# Nanobody contacts with a methylated-DNA-[protein]-cysteine S-methyltransferase DNA binding domain-containing protein

## The starting interface

The starting design was a 113-residue nanobody (VHH) set against helices and loops of its target, a bacterial methylated-DNA-[protein]-cysteine S-methyltransferase DNA binding domain-containing protein.

Target sequence: MVSYFSNNTSLENRALQIWQVLIGFSYDRKITTYGEIADILGYKGAGTMDRQLGHILHFCSQNKLPPLSVLVVNAETGLPGDGFDSIGDLHKSREKVFNYDWFNLMPPTPEQFAQSWSVAEENDFNI

Starting design: DVQLQASGGGSVQAGGSLRLSCVASQNISSFYSTGWYRQVPGSQRERVALIHFGDIKYAGSVEGRFTISRDNAKNSIYLQMNNLKPEDSAVYYCRASGDDSYWGQGTQVTVSS

Computed backbone of the complex, before any changes:
Amino acid sequence: MVSYFSNNTSLENRALQIWQVLIGFSYDRKITTYGEIADILGYKGAGTMDRQLGHILHFCSQNKLPPLSVLVVNAETGLPGDGFDSIGDLHKSREKVFNYDWFNLMPPTPEQFAQSWSVAEENDFNI
Amino acid sequence: DVQLQASGGGSVQAGGSLRLSCVASQNISSFYSTGWYRQVPGSQRERVALIHFGDIKYAGSVEGRFTISRDNAKNSIYLQMNNLKPEDSAVYYCRASGDDSYWGQGTQVTVSS
Repeated sequence: MVSYFSNNTSLENRALQIWQVLIGFSYDRKITTYGEIADILGYKGAGTMDRQLGHILHFCSQNKLPPLSVLVVNAETGLPGDGFDSIGDLHKSREKVFNYDWFNLMPPTPEQFAQSWSVAEENDFNI
Repeated sequence: DVQLQASGGGSVQAGGSLRLSCVASQNISSFYSTGWYRQVPGSQRERVALIHFGDIKYAGSVEGRFTISRDNAKNSIYLQMNNLKPEDSAVYYCRASGDDSYWGQGTQVTVSS
């Protein structure tokens, strides 16, 4: 039986949906924008997908993977959004992303993304 | 290293309001998470309010009374505290998290009956 993202719209499912686009863009060494991803995936509005990308950021950080989310920039500034900070070394971060063999990595599950998000929130409690 | 400077604490009577401010030494756009915590002597520090990639959460005891906000242009994080109760008395700490996490030094809030 097949499942569709249109019936599974939680942040962690959307994180997986975006992940699939970004690993292809990494192979092509492509920087993309919030708007382009929204157009590809049929998301409404010009809003941010920062929470979904935040799931990707936390998963990569906690598993010592390159920060895949740095491929996504705000079209107006040309820079990643708030909290996706590679400011001192954006070029190096992108090179790490582009040079990683993402297609050899088993795709993370929505549950893994949700766990990474929860771990990040719990770290804010654990002093 | 990032420095967070918390201010705005003080003494008020129950039912009063205070606005806490936290100014960061670098752009707060570098942090995916910013929040306010509080600690009563002898107790563990508890989270009061959090902004995490724009997702806002409050402790149940303050929901509806407290409002967290951030202003990237002013490098500041705020906590508007309304309808204060004696049990809100604590030292309030701001926190910012990105690659690393940083704490402010705290500001005392004292609410009298």

All structures and outcomes came from computed predictions of the interface, with nothing measured in the laboratory. Numbering runs sequentially along each chain and follows no antibody scheme.

The binder's CDR1 loop lay beside target His58 and Gly83. In CDR2, Phe53 rested among target residues including Leu57, Phe84 and Trp117, His52 hydrogen-bonded to target His58, and Lys57 formed a salt bridge with target Glu121. Binder Ser33, Tyr37 and Leu50, with Arg95 and Ser97 of CDR3, surrounded target Asp124, while framework residues covered target Phe125 and Ile127.

Each candidate was made from, and compared with, the best design so far, called the template. All replacements were in the binder.

## CDR2 and the Phe84–Trp117 patch

Candidate 1 combined Leu50His with Phe53Arg and was a far poorer predicted binder. In the template, Leu50 lay against target Asp124 and Phe53 covered the aromatic patch of target Phe84 and Trp117. The candidate could not be placed reliably, so its contacts were unknown. Burying arginine's charge on that patch was a plausible cost.

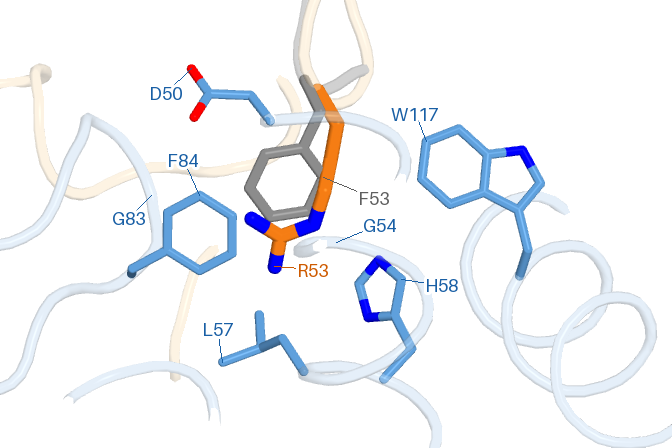
Phe53Arg laid onto the template's pose near target Leu57, His58, Phe84 and Trp117, with the old side chain gray, the new one orange and target residues blue. In every panel, a dashed line is a polar contact in that particular model; the text goes by what most predictions agree on, which may be fewer bonds.

Phe53Asp and Asp55Thr made candidate 2 a far poorer predicted binder, with no dependable pose. Aspartate put a short, charged group where the binder's ring had been, and threonine removed a negative charge beside target Arg51. Lost nonpolar coverage and lost attraction could both have contributed.

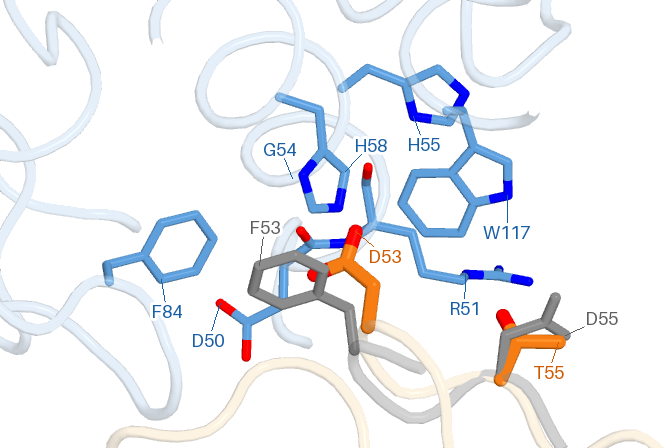
Phe53Asp and Asp55Thr overlaid on the template's pose beside target Asp50, Arg51, Phe84 and Trp117.

Candidate 3, carrying Ser30Trp and Phe53Ile, was a better predicted binder and became the template. Ser30 had only grazed the target, whereas Trp30 lay against target Asp85 and Ile87. Ile53 touched a narrower area than phenylalanine, keeping target Phe84 and Trp117 and adding target Asp50. Binder Ser29 and His52 gained hydrogen bonds to target Asp85 and Asp124, respectively, although binder Ser97 lost its bond to the latter. The added CDR1 packing, a better-seated CDR2, or both may have produced the gain.

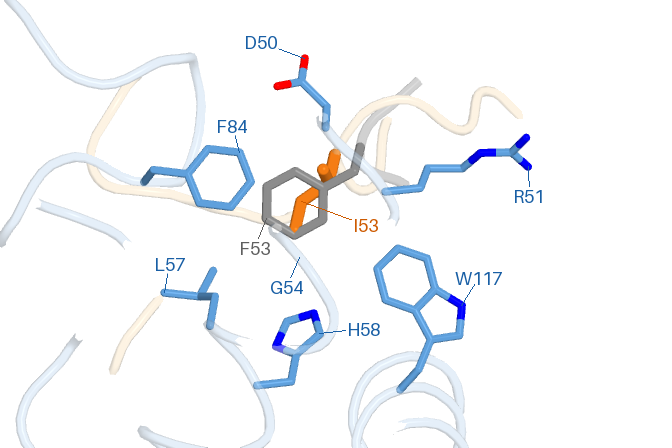
Phe53Ile among target Asp50, Leu57, His58, Phe84 and Trp117.

With Ser33Asn and Ile53Val, candidate 4 was a far poorer predicted binder. Asn33 kept serine's hydrogen bond to target Asp124 and also pressed against it, while Val53 touched the same residues as isoleucine. However, target Asp124 lost its contact with binder Leu50 and its hydrogen bond with binder His52. The larger asparagine may have disturbed this cluster, or valine may have filled its site less well, but the contacts hardly explained so large a decline.

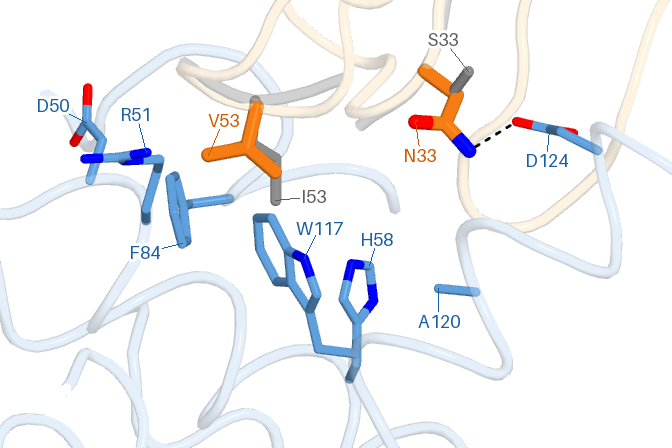
Ile53Val and Ser33Asn with target Asp50, Phe84, Trp117 and Asp124.

Leu50Val and Lys57Gln left candidate 5 about level with the template as a predicted binder, and neither was carried forward. The shorter Val50 scarcely reached target Asp124, and Gln57 exchanged the salt bridge to target Glu121 for a hydrogen bond. Both positions appeared to tolerate a modest change that kept their nonpolar or polar character.

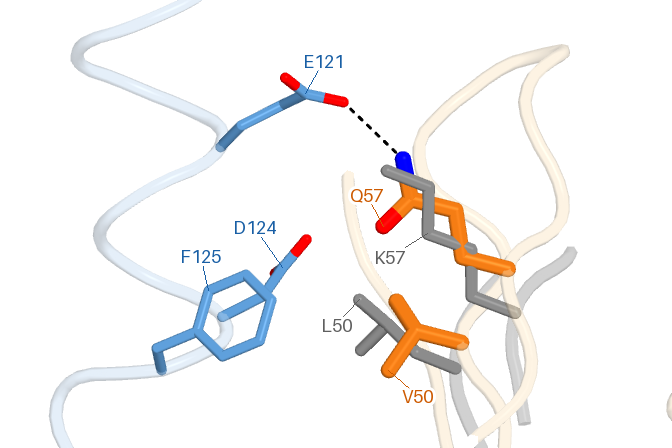
Lys57Gln and Leu50Val beside target Glu121, Asp124 and Phe125.

Candidate 6 introduced Ile53Tyr and Asp55Met and was a poorer predicted binder. Tyr53 retained isoleucine's partners, reached target Gly54 and hydrogen-bonded to target His58. Met55 touched target Arg51 but could not reproduce aspartate's salt bridge. Around target Asp124, binder Tyr32 gained contact while binder Ser33 lost its hydrogen bond and binder Leu50 its packing. The lost charge pair and this rearrangement may have outweighed anything the larger ring added.

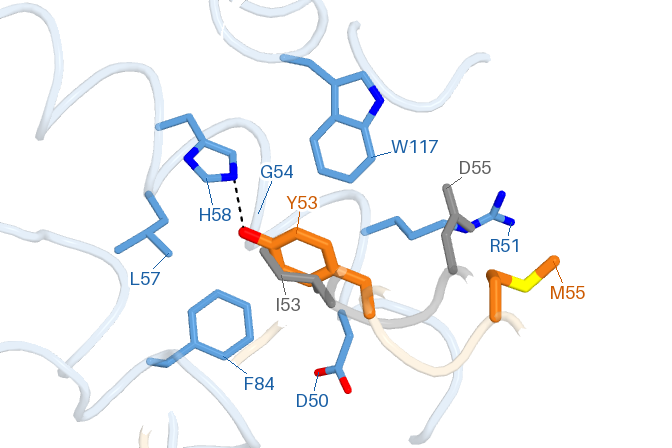
Ile53Tyr and Asp55Met with target Arg51, His58, Phe84 and Trp117.

## CDR1 and the surroundings of target Asp85 and Asp124

Ser29Thr and Tyr32Thr gave a poorer predicted binder in candidate 7. Thr29 kept the backbone hydrogen bond to target Gly83 and touched target Asp82, but lacked serine's bond to target Asp85. Thr32 still met target His58. Binder His52 lost its contacts with target Ala120 and Asp124, and new hydrogen bonds from CDR3 apparently did not compensate.

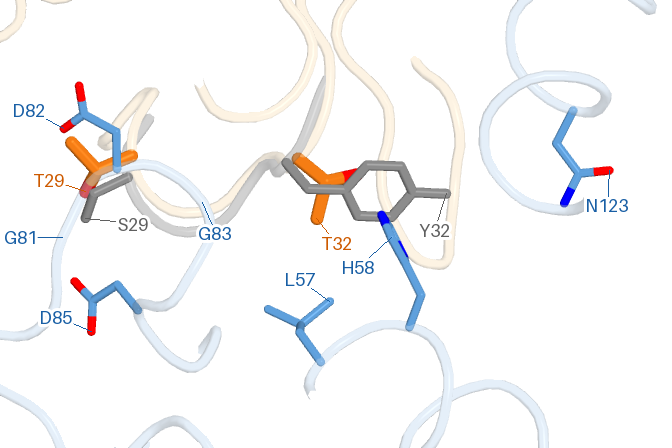
Ser29Thr and Tyr32Thr near target His58, Asp82, Gly83 and Asp85.

Candidate 8 paired Phe31Tyr with Arg95Glu and was a far poorer predicted binder whose placement was uncertain. Phe31 had only brushed target Gly83, but Arg95 had hydrogen-bonded to the backbone of target Asn123, Asp124 and Asn126. Glutamate cannot donate such bonds and would bring negative charge toward target Asp124, making it the likelier cause, though it was not tested alone.

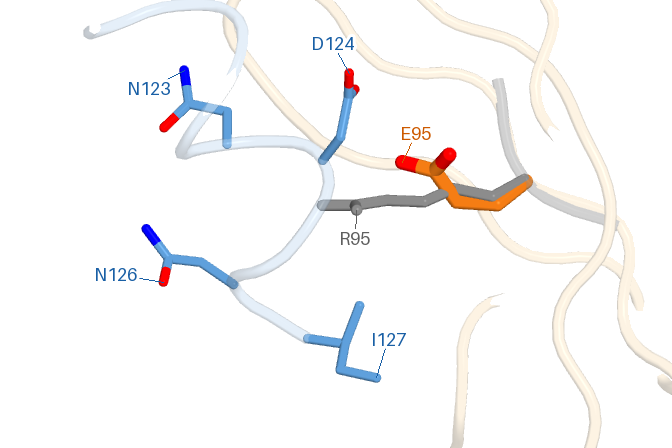
Arg95Glu laid onto the template's pose by target Asn123, Asp124 and Asn126.

In candidate 9, Asn27Ile and Leu50Arg yielded a far poorer predicted binder, without a trustworthy pose. Isoleucine's side chain could not supply the hydrogen bond that Asn27 had made to target Asp85. Arginine would complement the charge of target Asp124, but may have been too long for the space Leu50 occupied beside it.

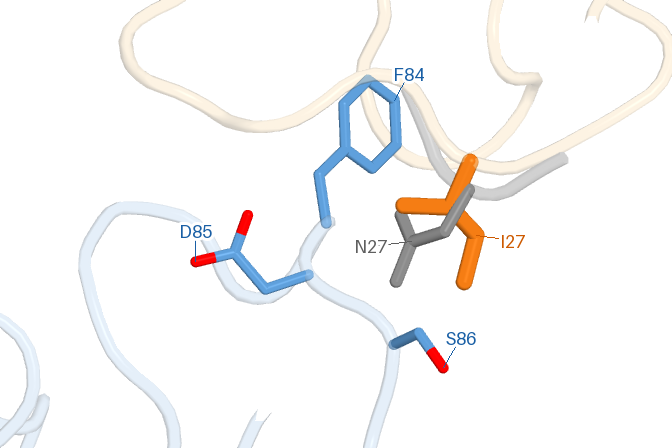
Asn27Ile beside target Phe84, Asp85 and Ser86.

Ser29Gly together with Tyr32Phe made candidate 10 a far poorer predicted binder, and no clear arrangement on the target emerged. Ser29 had hydrogen-bonded to target Gly83 and Asp85, while Tyr32 had leaned on target His58. Each replacement removed a hydroxyl group, and glycine may also have loosened the stretch of CDR1 that paired with the target backbone.

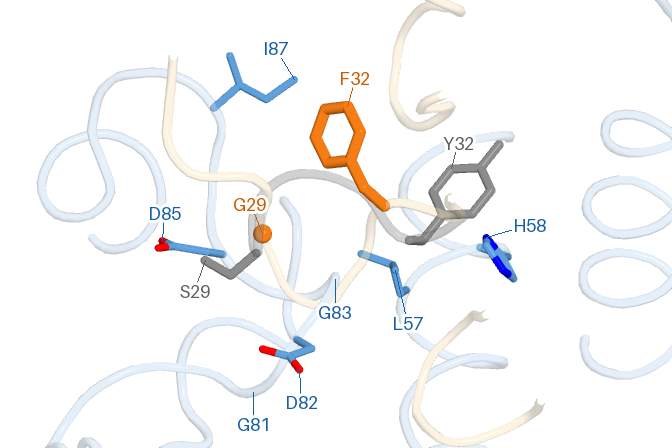
Ser29Gly and Tyr32Phe overlaid on the template's pose near target His58, Gly83 and Asp85.

Candidate 11, with Asn27Tyr and Tyr32Ser, was a poorer predicted binder. Tyr27 gave up the hydrogen bond to target Asp85 and found no lasting partner, while the small Ser32 only skimmed target His58. Binder Ser29 also lost its bond to target Asp85, and binder His52 its contacts with target Ala120 and Asp124. The same losses in candidate 7 suggested that the ring at binder position 32 helped to seat both loops.

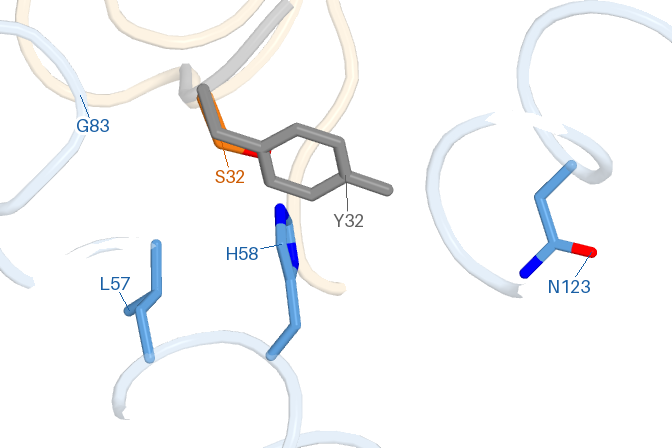
Tyr32Ser with target Leu57, His58, Gly83 and Asn123.

## CDR2 beside target Arg51

Ile53Arg and Asp55Glu produced a far poorer predicted binder in candidate 12, whose contacts could not be assigned reliably. Glutamate preserved the charge that had paired with target Arg51, whereas arginine replaced the nonpolar contact with target Phe84 and Trp117. Together with candidates 1 and 2, this suggested that charge of either sign was unsuitable at binder position 53.

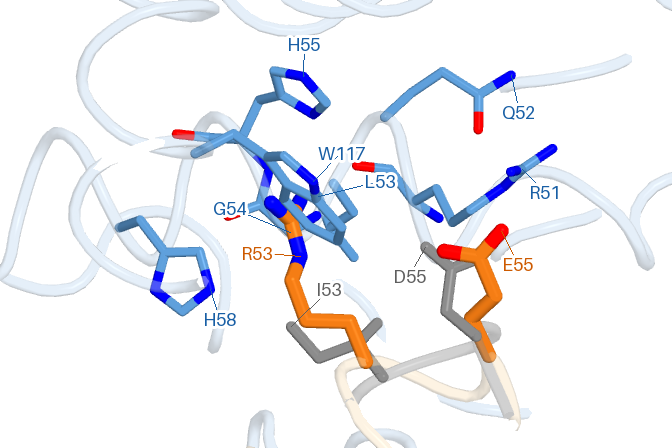
Ile53Arg and Asp55Glu laid onto the template's pose near target Arg51, His58 and Trp117.

Candidate 13 carried Leu50Met and Asp55Ser and was a poorer predicted binder. Met50 lay against target Asp124 as leucine had, but Ser55 lost the salt bridge and hardly reached target Arg51. Binder Ser29 also lost its bond to target Asp85. As in candidate 6, the result was consistent with a useful negative charge at binder position 55, despite the like charge of target Glu121 nearby.

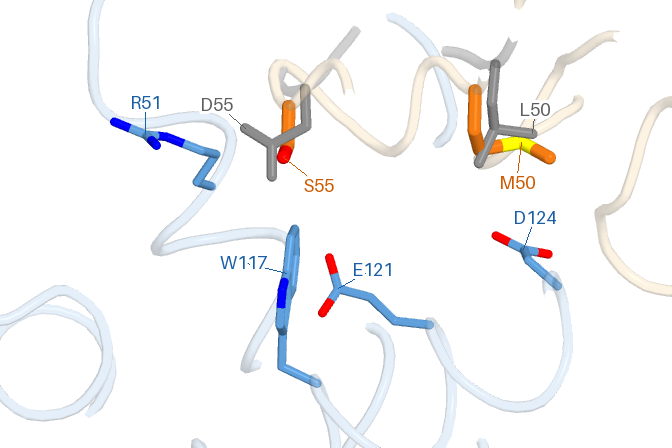
Asp55Ser and Leu50Met with target Arg51, Trp117, Glu121 and Asp124.

## The target's Asp85 loop and the helices facing CDR2

Trp30Ala and Asp99Glu made candidate 14 a better predicted binder, and both passed into the template. Ala30 kept tryptophan's contacts with target Asp85 and Ile87 and added target Ser86. Glu99 made no persistent contact, whereas Asp99 had touched target Ile87, which binder Phe31 now covered. Binder Ser29 lost its hydrogen bond to target Asp85 but gained a backbone bond to target Phe84. The small alanine may have let CDR1 settle closer, although its effect was not separated from that of Glu99.

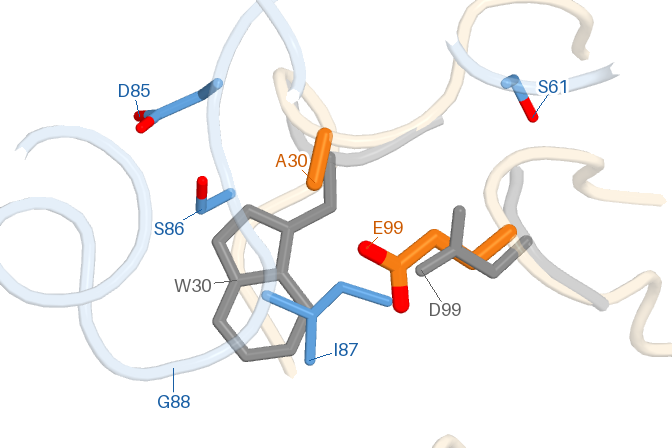
Trp30Ala and Asp99Glu near target Ser61, Asp85, Ser86 and Ile87.

Candidate 15 combined Ala30Ile with His52Leu and was a far poorer predicted binder, lacking a credible pose. His52 had hydrogen-bonded to target His58 and Asp124 while resting on target Trp117 and Ala120, and leucine could offer only the packing. Branched isoleucine might also have fitted poorly where Ala30 met the target loop, though size alone was an unlikely explanation because tryptophan had been accommodated there.

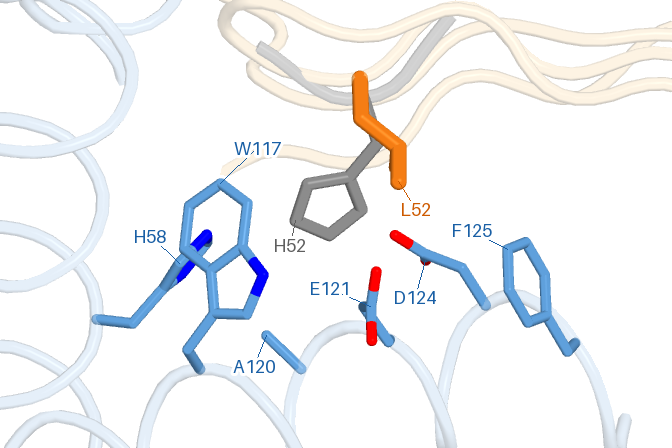
His52Leu among target His58, Trp117, Ala120 and Asp124.

With Asn27Lys and Gly54Glu, candidate 16 was a better predicted binder and became the template. Lys27 replaced the hydrogen bond to target Asp85 with a salt bridge and also bonded to the backbone of target Ser86. Binder Gly54 had made no stable contact, but Glu54 hydrogen-bonded to target Thr48 and formed a salt bridge and a backbone hydrogen bond with target Arg51. Binder Ser29 regained its bond to target Asp85, and binder Arg70 paired with target Asp82, while binder Arg95 lost its bond to target Asn126. Better charge matching in either or both loops probably outweighed the closeness of Glu54 to target Asp50.

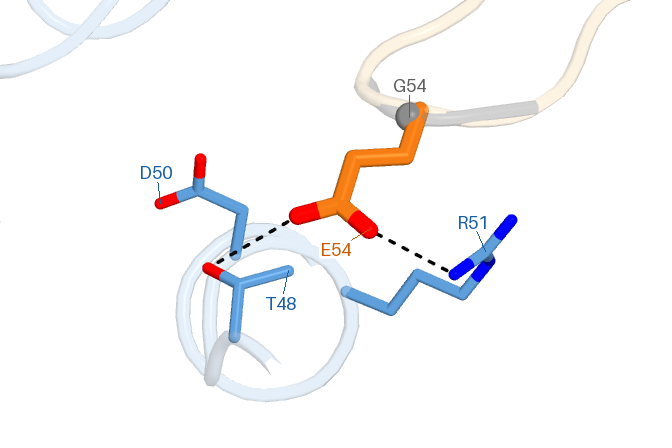
Gly54Glu beside target Thr48, Asp50 and Arg51.

## CDR3 and the target's Glu121–Asp124 segment

Ser33Asn and Arg95Gln gave a far poorer predicted binder in candidate 17, which could not be positioned with confidence. In the template, Ser33 hydrogen-bonded to target Asp124 and Arg95 to the backbone of target Asn123. The shorter, neutral glutamine may not have reached that backbone. However, Ser33Asn had also accompanied the large decline in candidate 4, so either replacement could have been responsible.

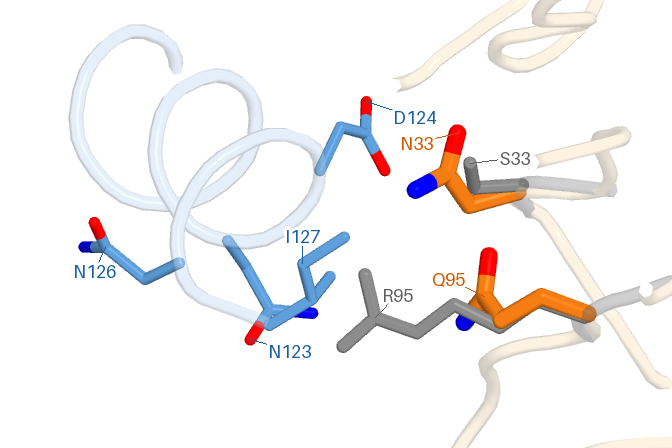
Ser33Asn and Arg95Gln overlaid on the template's pose by target Asn123, Asp124 and Asn126.

Candidate 18, carrying Lys57Thr and Arg95Ile, was a far poorer predicted binder with an unresolved pose. Threonine removed the charge that paired with target Glu121, and isoleucine's side chain could not hydrogen-bond to target Asn123. Because candidate 5 had tolerated losing that salt bridge, the loss of Arg95 was the stronger suspect, although threonine might not substitute for lysine as well as glutamine had.

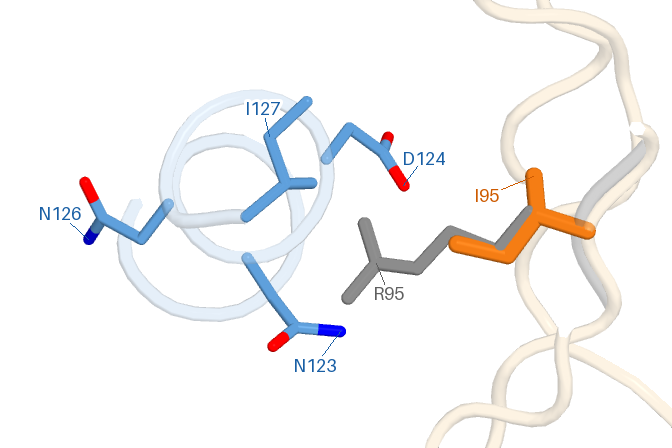
Arg95Ile laid onto the template's pose near target Asn123, Asp124 and Ile127.

## The whole interface

Candidate 16 was the best design overall and a far better predicted binder than the start, with a confidently modelled interface. Its net replacements were Asn27Lys, Ser30Ala, Phe53Ile, Gly54Glu and Asp99Glu.

Final design: DVQLQASGGGSVQAGGSLRLSCVASQKISAFYSTGWYRQVPGSQRERVALIHIEDIKYAGSVEGRFTISRDNAKNSIYLQMNNLKPEDSAVYYCRASGEDSYWGQGTQVTVSS

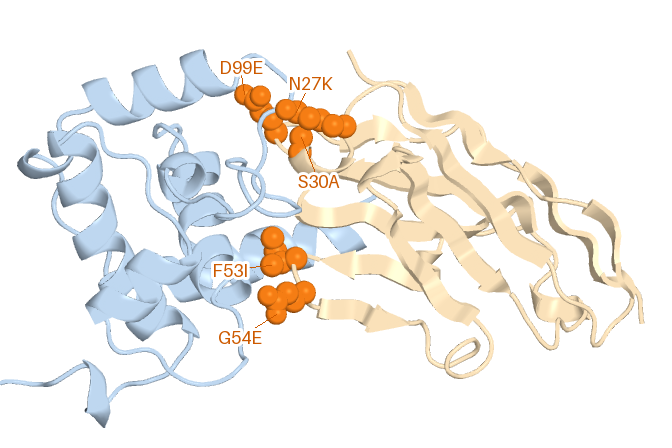
The final complex, with the target pale blue, the binder pale orange and side chains that differ from the start as orange spheres.

Because replacements came in pairs, the preferences of individual positions remained inferences. In CDR2, the predictions favored a nonpolar isoleucine at position 53 against target Phe84 and Trp117, next to a histidine at 52 that could both pack and hydrogen-bond. Acidic side chains at binder positions 54 and 55 suited target Arg51. In CDR1, they favored lysine at 27 facing target Asp85, serine at 29 pairing with the target backbone, alanine at 30 and phenylalanine at 31 against target Ile87, and tyrosine at 32 against target His58. Around target Asn123 and Asp124, they favored keeping the binder's small Ser33 and long, hydrogen-bond-donating Arg95, with the framework covering target Phe125 and Ile127.

The binder tolerated valine at 50 together with glutamine at 57. The predictions disfavored designs with a charge at 53, histidine or arginine at 50, a neutral residue at 55, asparagine at 33, or substitutes for Ser29, Tyr32, His52 or Arg95.